The target was a DNA-binding response regulator of the LytR/AlgR family from Bacteroidota, possibly a single domain of it. Its binding site spanned several helices, a short strand and the adjoining loops.

Target sequence: MEIKCIIVDDEALAREGLKNYIGTFDCLSLVATCNNVASARKTLEATPVDLMFLDINMPKVSGLHLLETLSDPPMTVLVTAYPDYALDGFRLNVLDYLLKPLSLQRFTQSVLKAQDYFGLRQQPAAVANPPVKDYIFVKHKQVYEKVMLADILFVESMQNYVLIQTIHTKIIAYLTFKNVEQQLPADSFLRIHKSYIVNLHQVNKLDSNMVQAGGHTLPVSRSQRELLMQVVNRRLLSK

Starting minibinder, 71 residues: GKVSEKIIKMIEKIASVYEGGYPKYLYMGDLEHAKGNKEMAISYYKQSIENTDNPYEIEYVKKILENVEKQ

Predicted starting complex, target first:
């Protein structure tokens, strides 16, 4: 099973280095190299890609702009000459980062991480009406973490992955927001925003614009206001 | 993955760009690891960490060192 990958980098030496390292892994298949954002977008629209090695600092248009504007981005490993950028804001939204010139050992770690998450993304979608559960397992790094559903405050969509906020901790998982929504009990979890699913059992306060859960304030999208208020009205104490 | 002589020579070329400091020791570590010299690689990665005050560089190399030590 091969992971289809692309390189997006305007520097020929960087593309050559990545190409050589990719060639050492039987699990990777390089399907394109792109020297700018425009050609990368065309390739991503035309060809299935599982993994993207993306240079942050390209002329004219930043690689991060490409990532932010894709509707369904592949697993992304950022490539940069500047370590400060790699750590400041995008680590949580991407699979990994690599410094130029590339370390083979660090590249190998990124490939192993990609293999792990590629296996998760190949799993069949959950059943449309998932069975009633009191806990789930979430693959996080190299371990399966048990999560009590009652402990979940909310789930946030973050480009390539989801953040599951519990009363104890944050869990980051390379899962689609849609698949997580389908696997959570619909009588307890409600999508209130394009980026948020809230646990109704953890809600303290709400109005048509926001929901408060466990000290967090979450926005309610306009399209979800009526559904949220219907849920509230079914449980409203009336005269 | 398999490390070819081509890849070893590429790492040697990268290492030769640097006269010393954090990047030199990082790539010498990669070079020795690619040659199969794990203990020498570990020593170079530790020297790489010692030759920078930049916390991002330290964290980057520490992650490599931890993984190699587990091999």
């Amino acid at each position: 099973m091969e992971i289809k990958c692309i390189i997006v980098d305007d520097e020929a030496l960087a593309r050559e280095g990545l190409k050589n390292y990719i060639g050492t892994f039987d699990c990777l298949s390089l399907v394109a190299t792109c020297n700018n954002v425009a050609s990368a977008r065309k390739t991503l629209e035309a060809t299935p890609v599982d993994l993207m090695f993306l240079d942050i600092n390209m002329p004219k248009v930043s690689g991060l702009h490409l990532l932010e504007t894709l509707s369904d981005p592949p697993m992304t490993v950022l490539v940069t000459a500047y370590p400060d950028y790699a750590l400041d804001g995008f680590r949580l939204n991407v699979l990994d980062y690599l410094l130029k010139p590339l370390s083979l050992q660090r590249f190998t770690q990124s490939v192993l991480k990609a293999q792990d998450y590629f296996g998760l993304r190949q799993q069949p979608a959950a059943v449309a009406n998932p069975p009633v559960k009191d806990y789930i397992f979430v693959k996080h790094k190299q371990v399966y973490e048990k999560v009590m559903l009652a402990d979940i405050l909310f789930v946030e969509s973050m480009q390539n992955y989801v953040l599951i906020q519990t009363i104890h901790t944050k869990i980051i998982a390379y899962l689609t927001f849609k698949n997580v929504e389908q696997q959570l009990p619909a009588d307890s979890f409600l999508r209130i925003h394009k980026s948020y699913i809230v646990n109704l059992h953890q809600v303290n306060k709400l109005d048509s614009n926001m929901v408060q859960a466990g000290g967090h304030t979450l926005p309610v999208s306009r399209s979800q206001r009526e559904l949220l208020m219907q849920v509230v009205n079914r449980r409203l104490l009336s005269k | 993955g398999k490390v070819s002589e081509k890849i070893i020579k590429m790492i040697e070329k990268i290492a030769s760009v640097y006269e010393g400091g954090y990047p030199k020791y990082l790539y010498m570590g990669d070079l020795e690891h690619a040659k199969g010299n794990k203990e020498m690689a570990i020593s170079y990665y530790k020297q790489s960490i010692e030759n920078t005050d930049n916390p991002y560089e330290i964290e980057y190399v520490k992650k490599i060192l931890e993984n190699v030590e587990k091999q």

At the start, binder helix 1 laid I7 and M10 against target N20 and Y21, and I11 against target L104. From helix 2, binder Y27, D30 and H33 hydrogen-bonded along target P101 to Q105. In helix 4, binder Y56 lay by target P83 and D88, and Y60 covered the target strand from Y97 to L99.

All structures and binding effects here were computed, and would need experiments to confirm them. Each variant was built on the baseline, the best design up to that point.

## Variant 1: Y27→L

Predicted affinity for Y27→L was greatly improved. In binder helix 2, the tyrosine had rested on target P101 and hydrogen-bonded to its backbone. Leucine kept only the packing, but binder Y18 and P23 now also met P101, and binder Y56 gained a hydrogen bond to the backbone of target Y85. The smaller side chain probably let the binder close around the proline. This variant became the baseline.

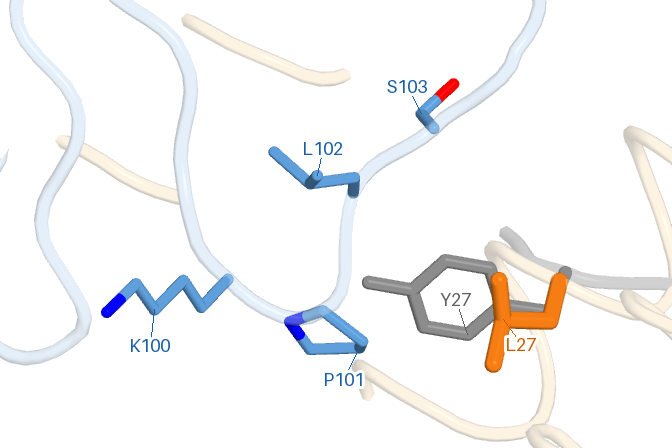
Y27→L beside target K100 to S103, with the old side chain gray, the new one orange and target residues blue. In every panel, a dashed line is a polar contact in that particular model; some don't hold up in repeat predictions, and the text doesn't count them.

## Variant 2: Y56→I

The modelled affinity of the Y56→I variant came out about even with the baseline. In helix 4, tyrosine had contacted target P83, D84, Y85 and D88, hydrogen-bonding to the last two. Isoleucine reached only P83, and the salt bridge from binder E59 to target R91 disappeared. Binder N54 and E57 gained contact with P83, perhaps compensating. The change was not kept.

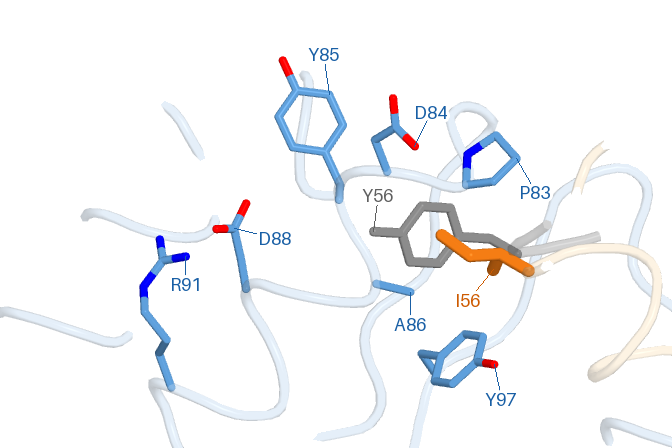
Y56→I with target P83, D84, Y85, D88 and R91.

## Variant 3: K63→M

With K63→M, the binder was predicted to bind about as strongly as before. The helix 4 lysine had sat near target R106, another positive charge. Methionine removed that pairing, and its backbone hydrogen-bonded to target Q109. The repulsion may have cost little to begin with. K63 stayed.

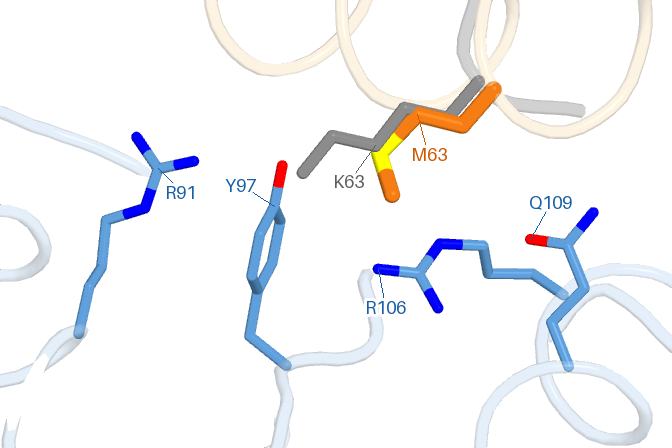
K63→M with target R91, Y97, R106 and Q109.

## Variant 4: Y45→L

Computed affinity for Y45→L was compromised. The helix 3 tyrosine had only grazed target Q105, and leucine made no lasting contact; binder K63 also moved away from target R106. These contacts did not explain the loss, though the ring may have supported the binder's own fold. Y45 was retained.

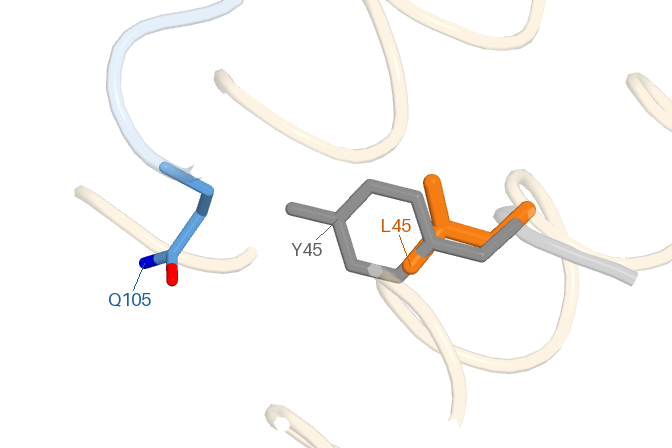
Y45→L with target Q105.

## Variant 5: L26→H

Set against the baseline, the L26→H variant came out far behind in predicted affinity. The helix 2 leucine had lain against target S103. With histidine the binder could not be placed reliably, so no new contacts could be read. A rigid, polar ring may have fitted poorly beside this target loop. The change was dropped.

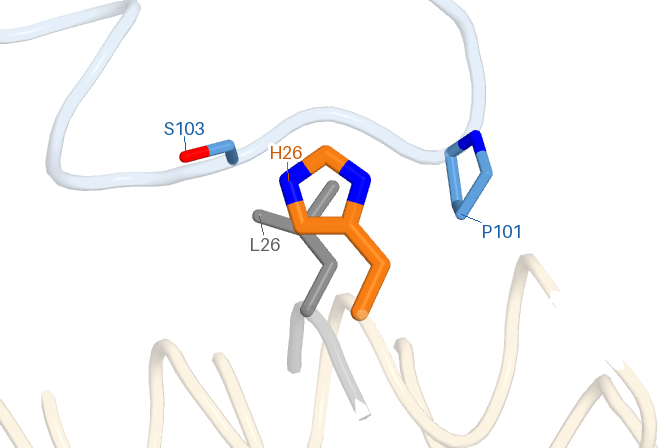
L26→H with target P101 and S103.

## Variant 6: P23→A and K63→L

Carrying P23→A and K63→L, the binder was expected to hold the target about as tightly as the baseline did. Alanine in helix 2 preserved the proline's contact with target P101. Leucine in helix 4, like methionine earlier, removed the charge near target R106 and made a backbone hydrogen bond to target Q109. Binder Y56 lost its bond to target Y85. Both changes seemed tolerated, although opposing effects could have cancelled. Neither was kept.

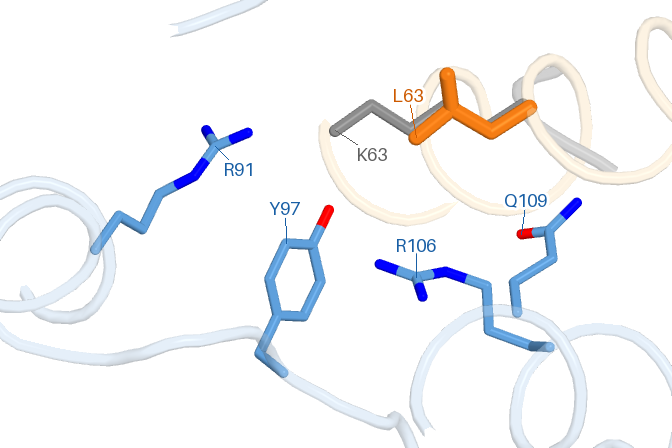
K63→L with target R91, Y97, R106 and Q109.

## Variant 7: L26→R

Modelled affinity for L26→R was severely compromised. Where leucine had met target S103, arginine lay on target P101 and hydrogen-bonded to the L99 and P101 backbones. Meanwhile, binder I11 lost its packing and D30 its hydrogen bond with target L104, and binder H33 lost its bond to target Q105. Accommodating the long, charged side chain apparently disturbed more valuable contacts than it added. L26 stayed.

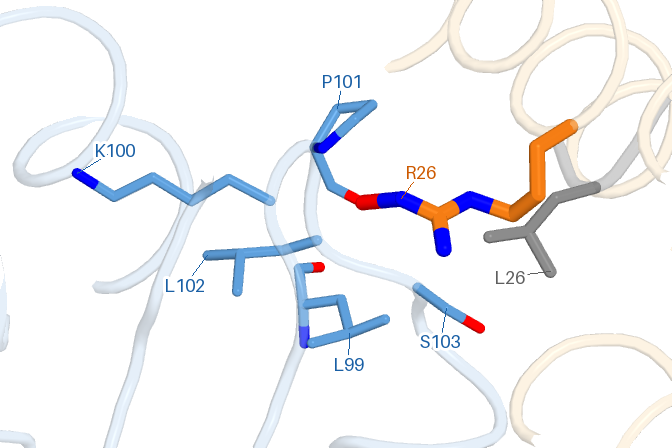
L26→R with target L99 to S103.

## Variant 8: V3→L

The predicted affinity of the V3→L variant fell behind the baseline. Valine, in the loop before helix 1, had nestled against target L104. Leucine instead only brushed target T24, and binder I7 lost contact with target N20. Since both side chains are hydrophobic, size or shape was the likely cause. The change was discarded.

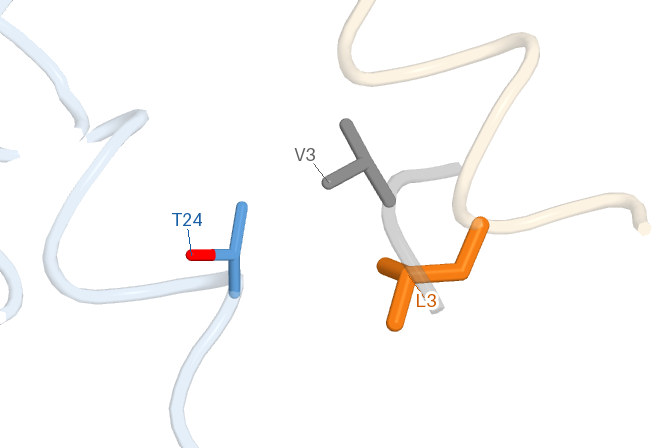
V3→L with target T24, the old binder laid onto the new pose.

## Variant 9: I11→Y

With I11→Y, the binder was predicted to bind far less strongly. The helix 1 isoleucine had sat against target L104. Tyrosine kept that contact and added hydrogen bonds to target Y21 and the L104 backbone. However, binder V3 came off L104, I7 came off target N20, and Y56 lost its bond to target Y85. The bulky ring probably displaced its neighbours. The baseline stood.

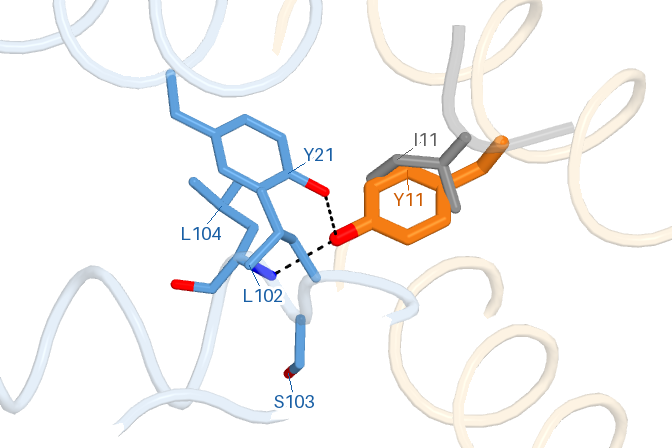
I11→Y with target Y21, L102, S103 and L104.

## Variant 10: Y56→K

Computed affinity for Y56→K was reduced. Lysine touched target P83 and L87 but made neither of the tyrosine's hydrogen bonds. Binder E59 lost target R91 and I11 lost target L104, while binder M10 and V68 picked up target G17 and Q105, respectively. Isoleucine had shed the same hydrogen bonds and salt bridge without penalty, so a positive charge near R91, or the shifted packing, seemed a likelier cause. Y56 was retained.

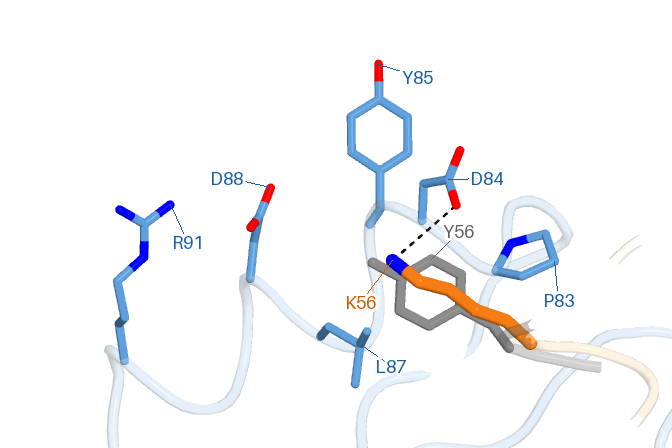
Y56→K with target P83, L87, D88 and R91.

## Variant 11: V3→S and E59→D

The variant with V3→S and E59→D trailed the baseline in modelled affinity. In the opening loop, small, polar serine gave up the valine's contact with target L104. In helix 4, the shorter aspartate no longer bridged to target R91. Binder V68 gained target Q105, while Y56 lost its bond to target Y85. Earlier results pointed toward position 3, but the two effects were not separated. Neither change was kept.

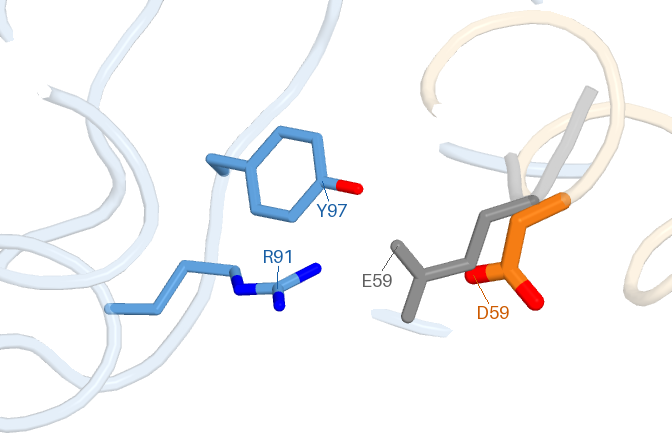
E59→D with target R91 and Y97.

## Variant 12: L26→I and Y45→L

Given L26→I and Y45→L, the binder was expected to bind much more weakly. Isoleucine in helix 2 still met target S103, and position 45 again lost its glancing contact with target Q105. The drop exceeded that of Y45→L alone, suggesting an added cost from isoleucine. The contacts did not show why, though branching next to the backbone can suit a helix less well. Both were dropped.

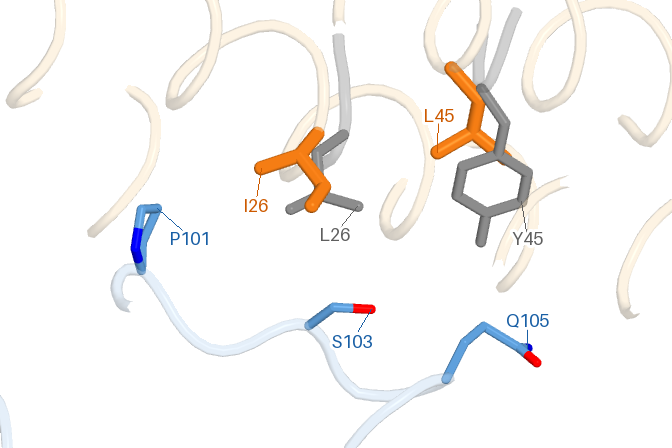
L26→I and Y45→L with target P101, S103 and Q105.

## Variant 13: K6→F and P23→F

Predicted affinity for K6→F with P23→F was severely compromised. K6 in helix 1 had skimmed target N20, and P23 in helix 2 had rested on target P101. The variant gave no dependable bound structure. A large ring at position 23 might have crowded P101 where alanine had not, but either change could have been responsible. The baseline stood.

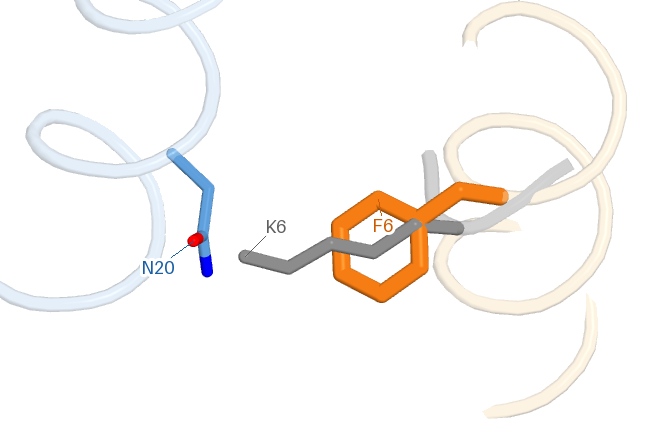
K6→F with target N20, the variant laid onto the earlier design's pose.

## Variant 14: M10→W and K13→R

The variant with M10→W and K13→R came out ahead of the baseline in computed affinity. In helix 1, methionine had contacted target N20 and Y21; tryptophan spread across target L13, E16, G17 and Y21. Binder K13 had had no stable partner, whereas arginine formed a salt bridge with target E16. Binder I14 also gained contact with target L13.

Having no side chain, target G17 plausibly left room for the broad indole ring, with the charge pair securing its edge. Neither change was tested alone, and both entered the new baseline.

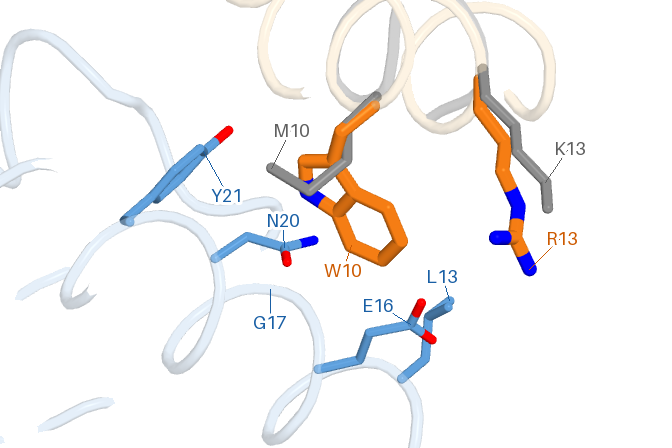
M10→W and K13→R with target L13, E16, G17, N20 and Y21.

## Variant 15: I11→W

With I11→W, the binder was predicted to hold the target far less tightly. Tryptophan kept the isoleucine's contact with target L104 and added packing and a hydrogen bond to target Y21. Binder Y56 gained packing against target Y85, but V3 lost L104 and D30 lost target Q105. As with tyrosine, the ring seemed too large for this space. I11 stayed.

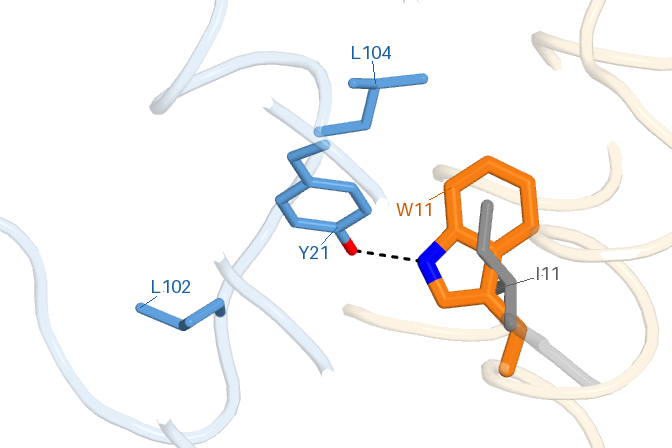
I11→W with target Y21, L102 and L104.

## Variant 16: I11→R and K63→N

Modelled affinity for I11→R with K63→N was sharply reduced. Arginine replaced the isoleucine's packing with only faint contact to target Y21 and L104, and binder W10 lost target L13. Asparagine removed the charge near target R106 and hydrogen-bonded to target Q109. Position 63 had tolerated other changes, so a long, charged residue beside hydrophobic L104 was the likelier cause, though it was not isolated. Both were discarded.

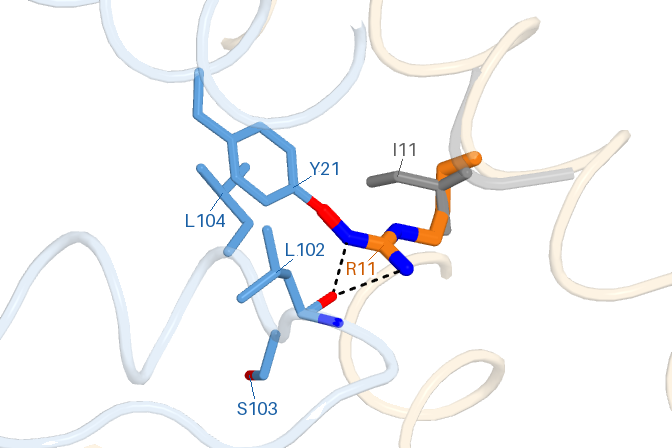
I11→R with target Y21, L102, S103 and L104.

## Variant 17: Y56→E and I64→V

The predicted affinity of the variant with Y56→E and I64→V was roughly level with the baseline. In helix 4, glutamate kept contact with target P83 and traded the tyrosine's hydrogen bonds for a salt bridge to target R91, while approaching the like-charged target D88. Valine met target Q105 and R106 as isoleucine had. Gains and losses may have balanced. Neither change was carried forward.

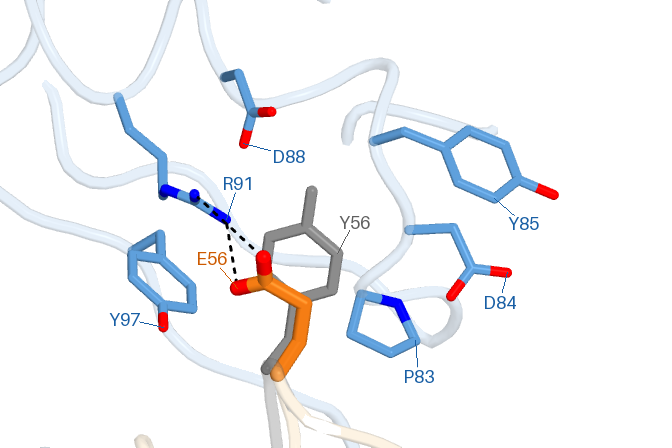
Y56→E with target P83, D84, Y85, D88 and R91.

## Variant 18: I11→E

With I11→E, the binder was expected to bind less strongly. Glutamate exchanged packing against target L104 for contact with target Y21 and S103, hydrogen-bonding to Y21 and the L104 backbone. Binder I7 reached L104, L26 shifted from target S103 to R106, and D30 swapped its L104 bond for one to target Q105. Binder R13 lost its salt bridge. The new bonds may have partly repaid the cost of burying a charge. The change was not kept.

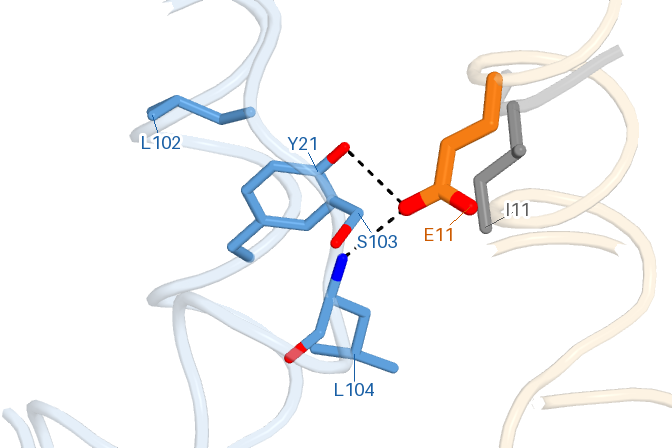
I11→E with target Y21, L102, S103 and L104.

## The resulting design

The best design carried Y27→L, M10→W and K13→R, and its predicted binding was far better than that of the start.

Final sequence: GKVSEKIIKWIERIASVYEGGYPKYLLMGDLEHAKGNKEMAISYYKQSIENTDNPYEIEYVKKILENVEKQ

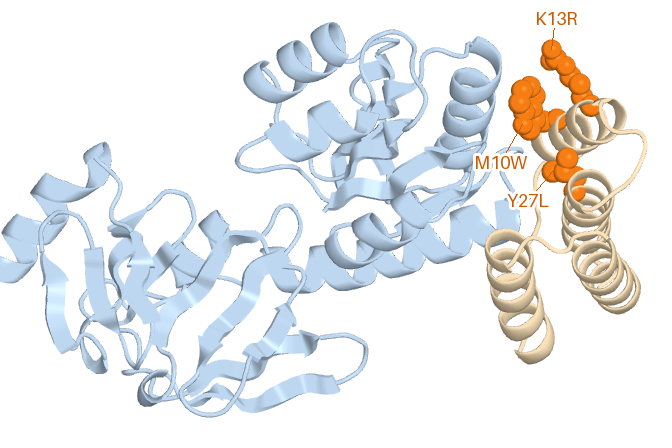
The final complex, with the target pale blue, the binder pale orange and side chains that differ from the start as orange spheres.

## What the predictions favored

Around target P101 to L104, the predictions favored compact hydrophobic binder residues: V3 and I11 against L104, L26 against S103, and L27 with a small residue at 23 against P101. On helix 1 they favored the pairing of W10 over target G17 with R13 opposite target E16. Binder D30 and H33 supplied hydrogen bonds to target S103 through Q105, while I7 lay on the target helix and Y60 on its strand; none of these four was varied.

Helix 4 was more forgiving. Binder position 63 accepted uncharged residues, and position 56 accepted isoleucine or, alongside I64→V, glutamate, though not lysine. The predictions argued against rings or charges at binder positions 11 and 26, leucine at 3 or 45, and phenylalanines at 6 and 23 together. Extra hydrogen bonds did not pay when they disturbed the close fit around target L104.